A glycine flanked by two more glycines was the most distinctive residue of this site on argininosuccinate lyase from Paracoccaceae. It lay in a loop with plenty of bare backbone, near strands bearing hydrophobic side chains.

The target sequence was: MIGRSAFTVVALAAMTLPALADDVTFTLSNMSSADLTEFYASPVGNDNWEENILGGGVLSAGASGEVTINGAQGCDYDLRMVFADGDVVEDSSNICDTATYTIQ

The starting nanobody was: QVQLVESGGGMVQPGGSLRLSCAASGFNFGSYAMSWVRRAPGKGPEWVSSITSSSSILLYADSVKGRFTISRDNAKNTLYLQMNSLKPEDTALYYCAKISDEGGRTYLDWGQGTQVTVSS

Co-folded model of the target and the binder:
């Protein structure tokens, strides 16, 4: 029974998980017809929206801004967007693969 | 009572740099997102940049991205804006704002502003 251990070492090499990029930057493009008044981002699996990062500001219809997430924990983020007309959009995105997140 | 005091403004030539500071007191600074807003002469307020309480997320208006850097030092209760490659269009009164979100409503407290003038 012993000595058929063809099993172990390869699995150990496969267990190496590199850290994702520490900081992720993408463009938030408001191509909708309404002004964006609130913006939230949170790692997928986090049950709480933390803070409205746009607060006091407006990303006008047709305008763009730049988002930097410091020390991103993975690439999958939940987004919440609130508009001046009262619409709310929630979505999930792979922020590592998204150079521009476009709201239409 | 919330107090926000901006400083570091001045007159610079195009291409120059300035660093703005905002000293905060009267609230738990490290628990709130903060922003910079500017008002050019005769114009309404224009949002510039925001930062979460822990500095985990930074957001910039497209007009300033790559040139301005927002940061904070929660141990010193201070918000900063590093402004590089300044343009005449950046001339404005710059305000520090505390962002509160209570009951689904956003509230702002403002400082007095610091003047930035970019002129040749």
């Amino acid at each position: 029974m012993i000595g058929r251990s063809a099993f172990t070492v390869v699995a150990l090499a496969a267990m190496t998980l590199p850290a994702l990029a520490d900081d992720v930057t993408f463009t938030l493009s408001n191509m909708s017809s309404a002004d964006l008044t609130e913006f939230y981002a949170s790692p997928v699996g986090n049950d709480n929206w933390e803070e409205n990062i746009l607060g006091g500001g407006v990303l006008s219809a047709g305008a763009s801004g730049e988002v930097t997430i410091n020390g991103a924990q993975g690439c999958d983020y939940d987004l919440r967007m609130v508009f001046a007309d009262g619409d709310v959009v929630e979505d999930s995105s792979n922020i590592c693969d998204t150079a521009t997140y476009t709201i239409q | 009572q919330v107090q926000l005091v901006e400083s570091g403004g001045g007159m610079v030539q195009p291409g120059g740099s300035l660093r703005l500071s905002c000293a905060a007191s009267g609230f738990n600074f490290g628990s709130y997102a903060m922003s910079w807003v500017r008002r050019a002469p005769g114009k309404g307020p224009e949002w510039v940049s925001s930062i979460t309480s822990s500095s985990s997320i930074l957001l910039y208006a497209d007009s300033v991205k790559g040139r301005f850097t927002i940061s904070r030092d929660n141990a010193k209760n201070t918000l900063y804006l590093q402004m590089n490659s300044l343009k005449p269009e950046d001339t404005a009164l710059y305000y520090c704002a505390k962002i509160s979100d209570e009951g689904g409503r956003t509230y702002l407290d403002w400082g007095q502003g610091t003047q930035v003038t970019v002129s040749s």

All structures and binding outcomes here were computer predictions, with nothing measured. Numbering is sequential along each chain and follows no antibody scheme.

In the starting model, the binder's CDR2 and the adjoining framework paired backbone to backbone with target Ser64, Glu66, Thr68 and Asn70, while CDR3 rested on target Gly55 and Gly56. Each candidate was built on the incumbent, the best design so far, and compared with it.

The first candidate combined S35T in CDR1 with L59M in CDR2. Binder Ser35 had grazed target Gly55, and binder Leu59 had rested against target Ile53, Leu54 and Val67. This variant was predicted to bind better and became the incumbent. Thr35 still only grazed the loop, whereas Met59 also reached target Phe39. Methionine's longer, flexible chain may have helped, though the pair alone could not settle the credit.

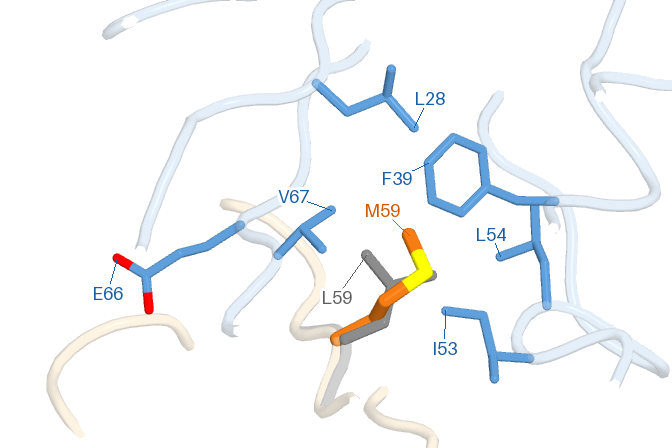
L59M near target Phe39, Ile53, Leu54 and Val67, with the old side chain gray, the new one orange and target residues blue. These views use one predicted model apiece and draw its polar contacts as dashes; the discussion ignores those that don't recur across predictions.

L108H replaced a CDR3 leucine that lay against target Gly56. With it applied, modelled binding strengthened, and the substitution was kept. His108 held that contact and hydrogen-bonded to the glycine's backbone, while binder Ser50 shifted its hydrogen bond from target Ile53 to Leu54. A polar side chain probably suited the exposed peptide groups better than leucine did.

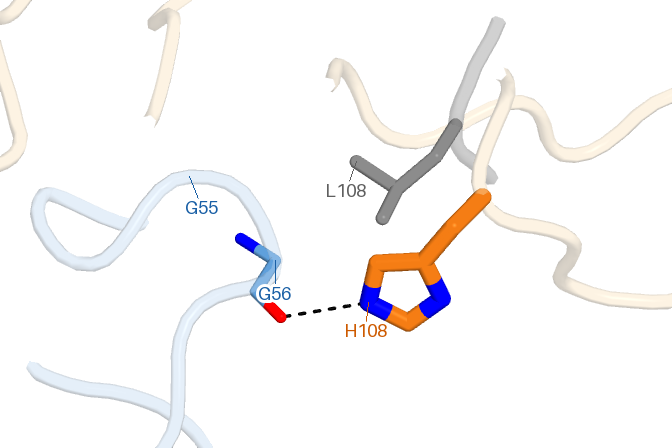
L108H beside target Gly55 and Gly56.

S56G trimmed a CDR2 serine whose backbone bonded to that of target Asn70. The candidate was expected to bind about as tightly as the incumbent, which stayed. Gly56 made the same bond, suggesting that the serine side chain added little.

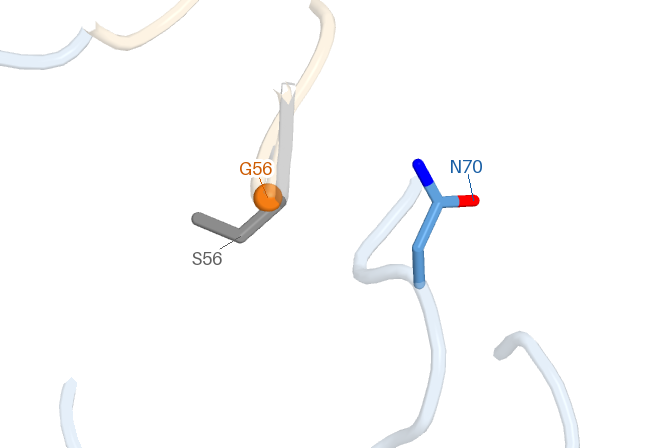
S56G beside target Asn70.

L58G removed the side chain of a CDR2 leucine that paired with the backbone of target Thr68. With this change the binder was predicted to hold more loosely, so it was dropped. The pairing survived, but nearby contacts shifted and binder Met59 lost target Phe39. Glycine may have made the strand too flexible to position its neighbours.

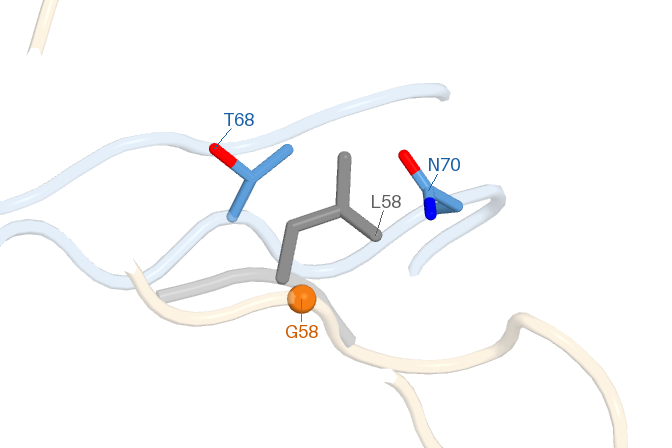
L58G near target Thr68 and Asn70.

S50D altered a CDR2 serine that touched target Leu54 and hydrogen-bonded to its backbone. The candidate showed a loss in computed affinity and was set aside. Asp50 touched target Ile53 and Leu54 and bonded to the backbone of Gly55 and Gly56, while binder Met59 lost target Phe39. Burying a charge plausibly cost more than the new bonds repaid.

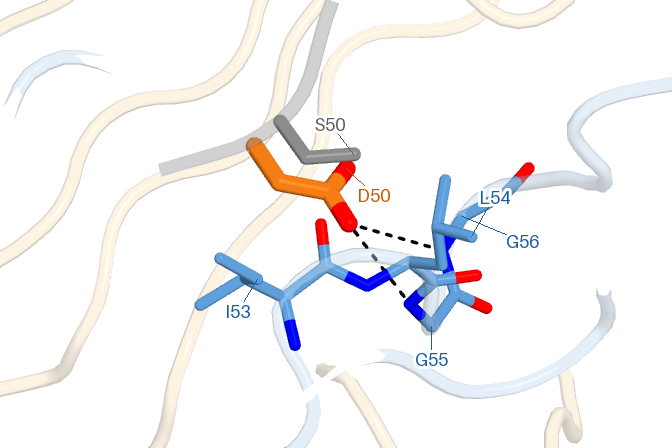
S50D against target Ile53, Leu54, Gly55 and Gly56.

M59L reverted the methionine that contacted target Phe39, Ile53, Leu54 and Val67. In this binder it reduced predicted binding, so methionine stayed. Leucine kept all those partners except Phe39. With position 59 now isolated, reaching the aromatic ring looked like methionine's advantage.

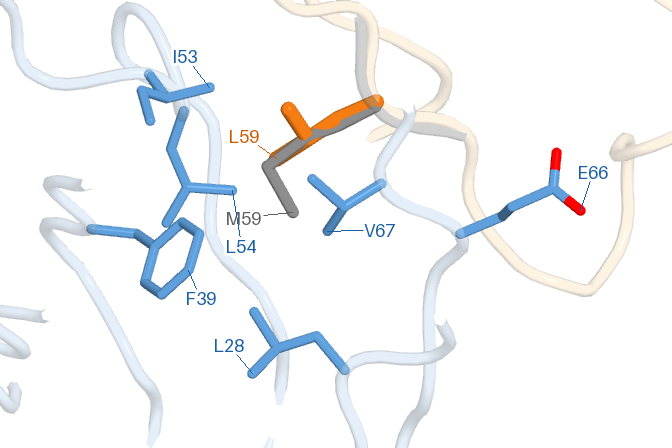
M59L among target Phe39, Ile53, Leu54 and Val67.

I51M and T52Y came together in CDR2, where Ile51 had brushed target Ile53 and Thr52 had leaned on target Glu51 and Ile53. The variant was predicted to bind far worse and was discarded. Met51 made no lasting contact. Tyr52 kept threonine's partners, added target Glu50 and bonded to the Glu51 backbone, but binder Ser50 and Ser53 lost their hydrogen bonds to the target. The bulky ring may have displaced them, although neither substitution was tested alone.

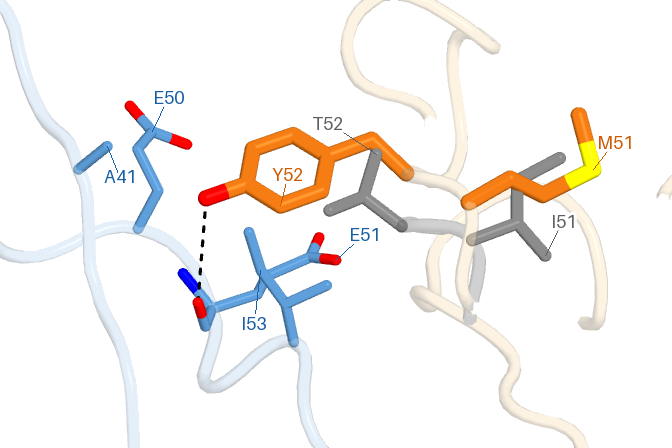
T52Y and I51M near target Ala41, Glu50, Glu51 and Ile53.

A33H in CDR1 was paired with S53Y in CDR2. Both original residues hydrogen-bonded to target Glu51 through their backbones, and Ser53 also used its hydroxyl. With the pair applied, predicted binding weakened sharply, and the incumbent stood. The binder could not be placed reliably, leaving no contacts to interpret. Crowding around the glutamate was one possibility.

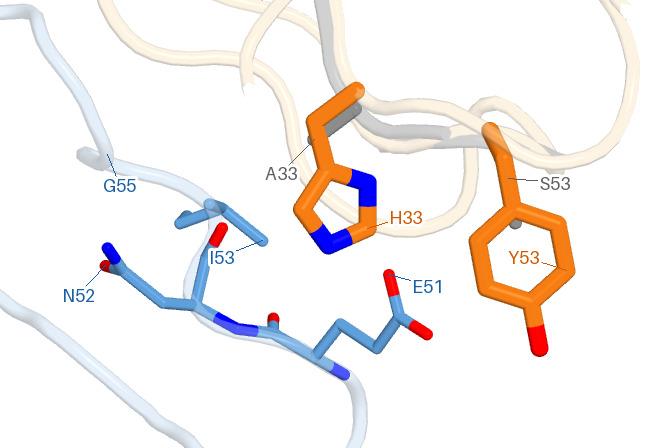
A33H and S53Y with target Glu51, Asn52, Ile53 and Gly55.

T35H enlarged the CDR1 threonine, which by then bonded to the backbone of target Leu54 and Gly55. This binder was expected to bind much less tightly and was rejected. His35 lay against Gly55 without those bonds, binder Ser50 switched its bond back to target Ile53, and binder Met59 lost target Phe39. The ring was probably too large for the space beside the loop.

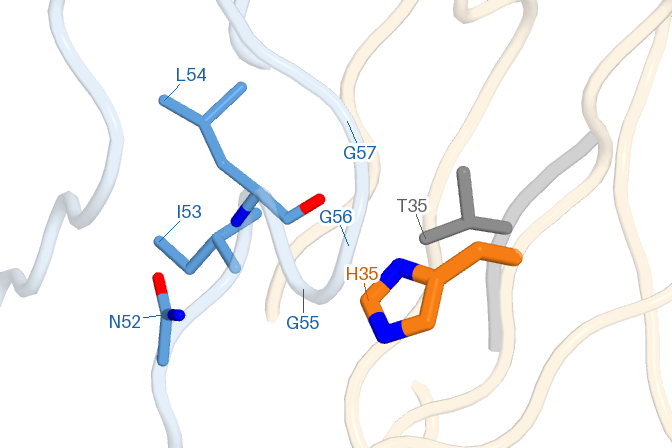
T35H beside the target loop from Asn52 to Gly57.

M34L changed a CDR1 methionine that had no consistent contact with the target. With leucine there, the modelled binder bound more tightly and became the incumbent. Leu34 only skimmed target Gly55, but its neighbour Thr35 now nestled against target Gly55 and Gly56. This position usually points into the nanobody core, so the benefit may have come from a subtle repositioning of CDR1.

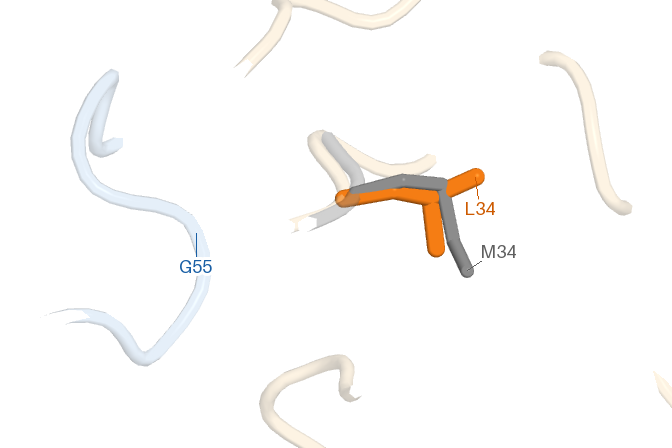
M34L near target Gly55.

T35S took a methyl group from the threonine now resting on target Gly55 and Gly56. The candidate showed roughly the same computed affinity as the incumbent, and threonine was retained. Ser35 bonded to the Gly55 backbone through its own backbone and hydroxyl, apparently trading packing for hydrogen bonding of similar worth.

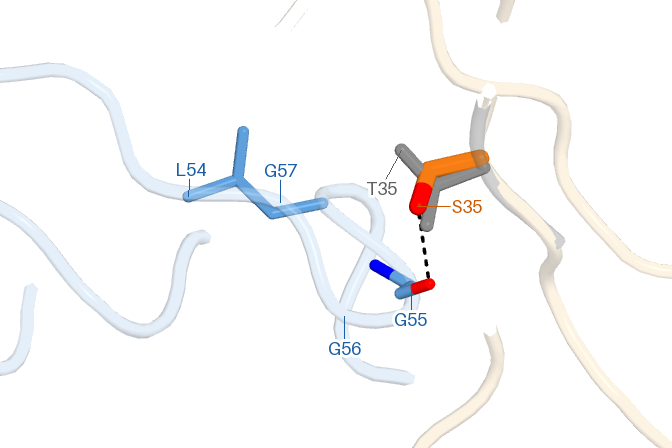
T35S alongside target Leu54, Gly55, Gly56 and Gly57.

M59L was then tried on the incumbent carrying Leu34, where the methionine still touched target Phe39, Ile53, Leu54 and Val67. It again lowered predicted binding and was not kept. Leucine fell short of Phe39, and binder Thr35 and Trp47 lost target Gly56 and Gly65, respectively. Reach remained the likeliest explanation.

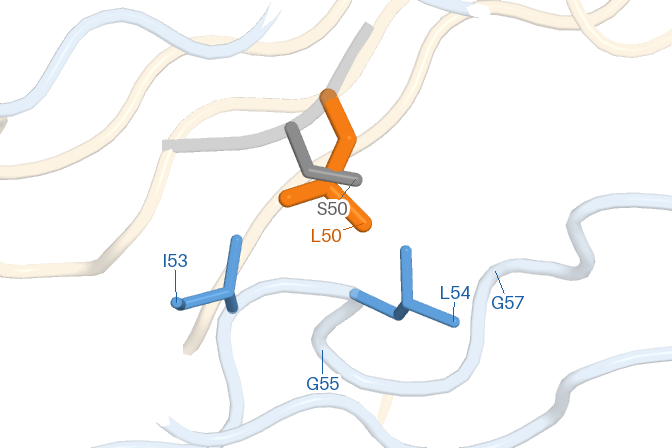
S50L with target Ile53, Leu54, Gly55 and Gly57.

That candidate came directly after one combining S50L with S53Y, which replaced the CDR2 serines bonded to target Leu54 and Glu51. The double variant was predicted to bind far worse and was discarded. No dependable arrangement of the complex emerged, so contacts could not explain the loss. Both candidates that defied placement carried Tyr53, which made it a suspect, but it was never tested alone.

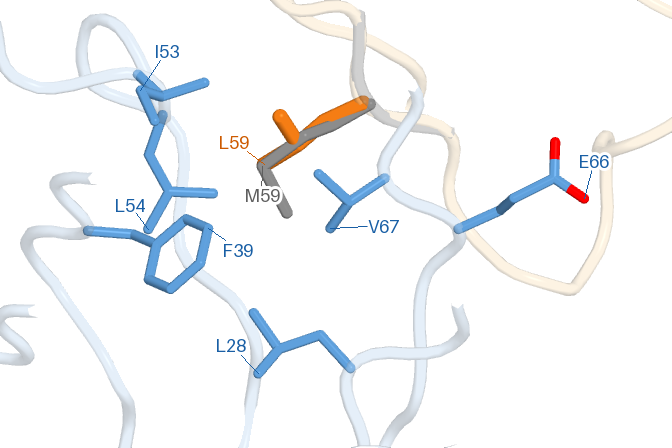
M59L facing target Phe39, Ile53, Leu54 and Val67.

H108T shortened the CDR3 histidine that touched target Gly56 and bonded to its backbone. With it applied, modelled binding persisted about unchanged, and histidine stayed. Thr108 hardly reached Gly56, so the histidine's hydrogen bond seemed dispensable. The earlier gain may have owed more to replacing a greasy leucine with something polar.

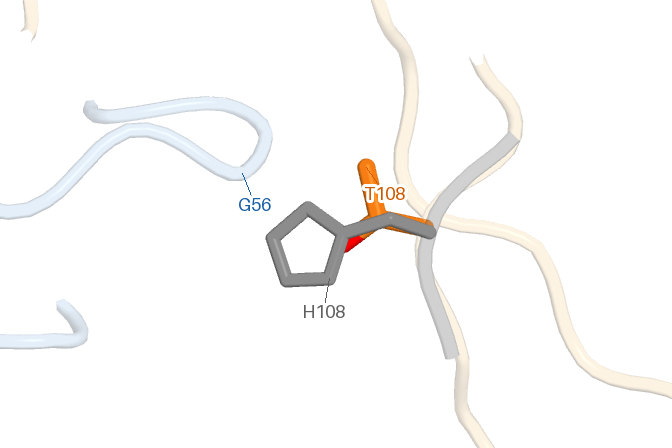
H108T beside target Gly56.

T35S and M59L were next combined. Thr35 had rested on target Gly55 and Gly56, and Met59 on target Phe39, Ile53, Leu54 and Val67. The candidate was expected to bind less tightly and was passed over. Ser35 again bonded to target Gly55, while the leucine missed both target Phe39 and Leu54. Given the single substitutions, M59L probably caused the loss.

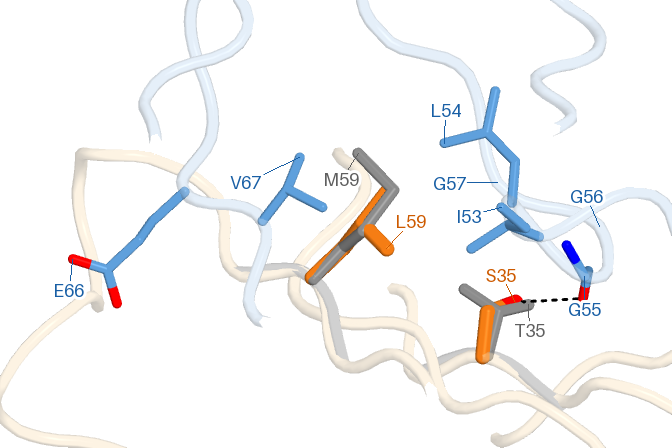
M59L and T35S near target Ile53, Leu54, Gly55, Gly56 and Val67.

S50G stripped the side chain from the serine that touched target Leu54 and bonded to its backbone. Without it, the binder was predicted to hold far more loosely, and serine stayed. Gly50 merely brushed target Ile53, and binder Thr35, Trp47 and Met59 lost their packing with target Gly56, Gly65 and Phe39, respectively. The serine probably anchored the loop for its neighbours.

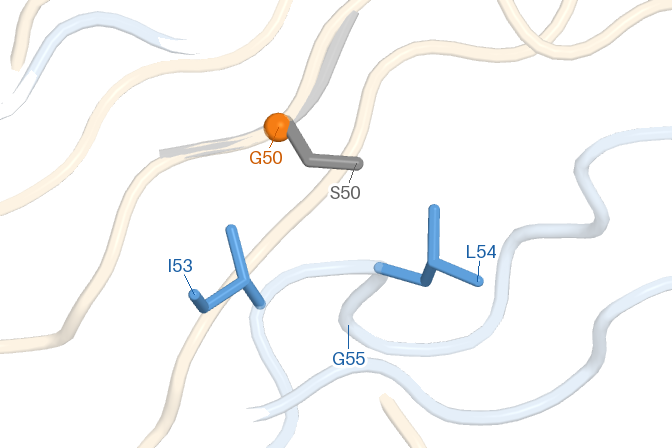
S50G near target Ile53, Leu54 and Gly55.

The best design carried M34L, S35T, L59M and L108H. It had a confidently modelled interface and was predicted to bind far better than the starting nanobody.

Its sequence was: QVQLVESGGGMVQPGGSLRLSCAASGFNFGSYALTWVRRAPGKGPEWVSSITSSSSILMYADSVKGRFTISRDNAKNTLYLQMNSLKPEDTALYYCAKISDEGGRTYHDWGQGTQVTVSS

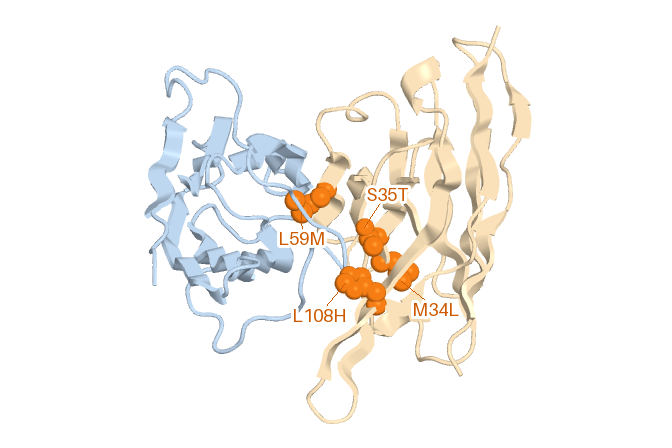
The whole final complex, with the target pale blue, the binder pale orange and side chains that differ from the start as orange spheres.

Overall, the predictions favored a binder that paired its backbone at positions 56, 58, 60 and 62 with the target stretch from Ser64 to Asn70. Binder Trp47, Ile57 and Met59 covered the hydrophobic patch around target Ile53 and Leu54, with methionine preferred over leucine at 59, apparently because it reached target Phe39.

Along the target loop, they favored small hydroxyl-bearing binder residues: serine at 50, threonine or serine at 35, and the original Thr52 and Ser53 beside target Glu51. Leucine was preferred at binder position 34, and either histidine or threonine served at 108. The changes to avoid were glycine at 50 or 58, aspartate at 50, histidine at 35 and, on the weaker evidence of paired substitutions, bulky side chains at 33, 50, 52 and 53.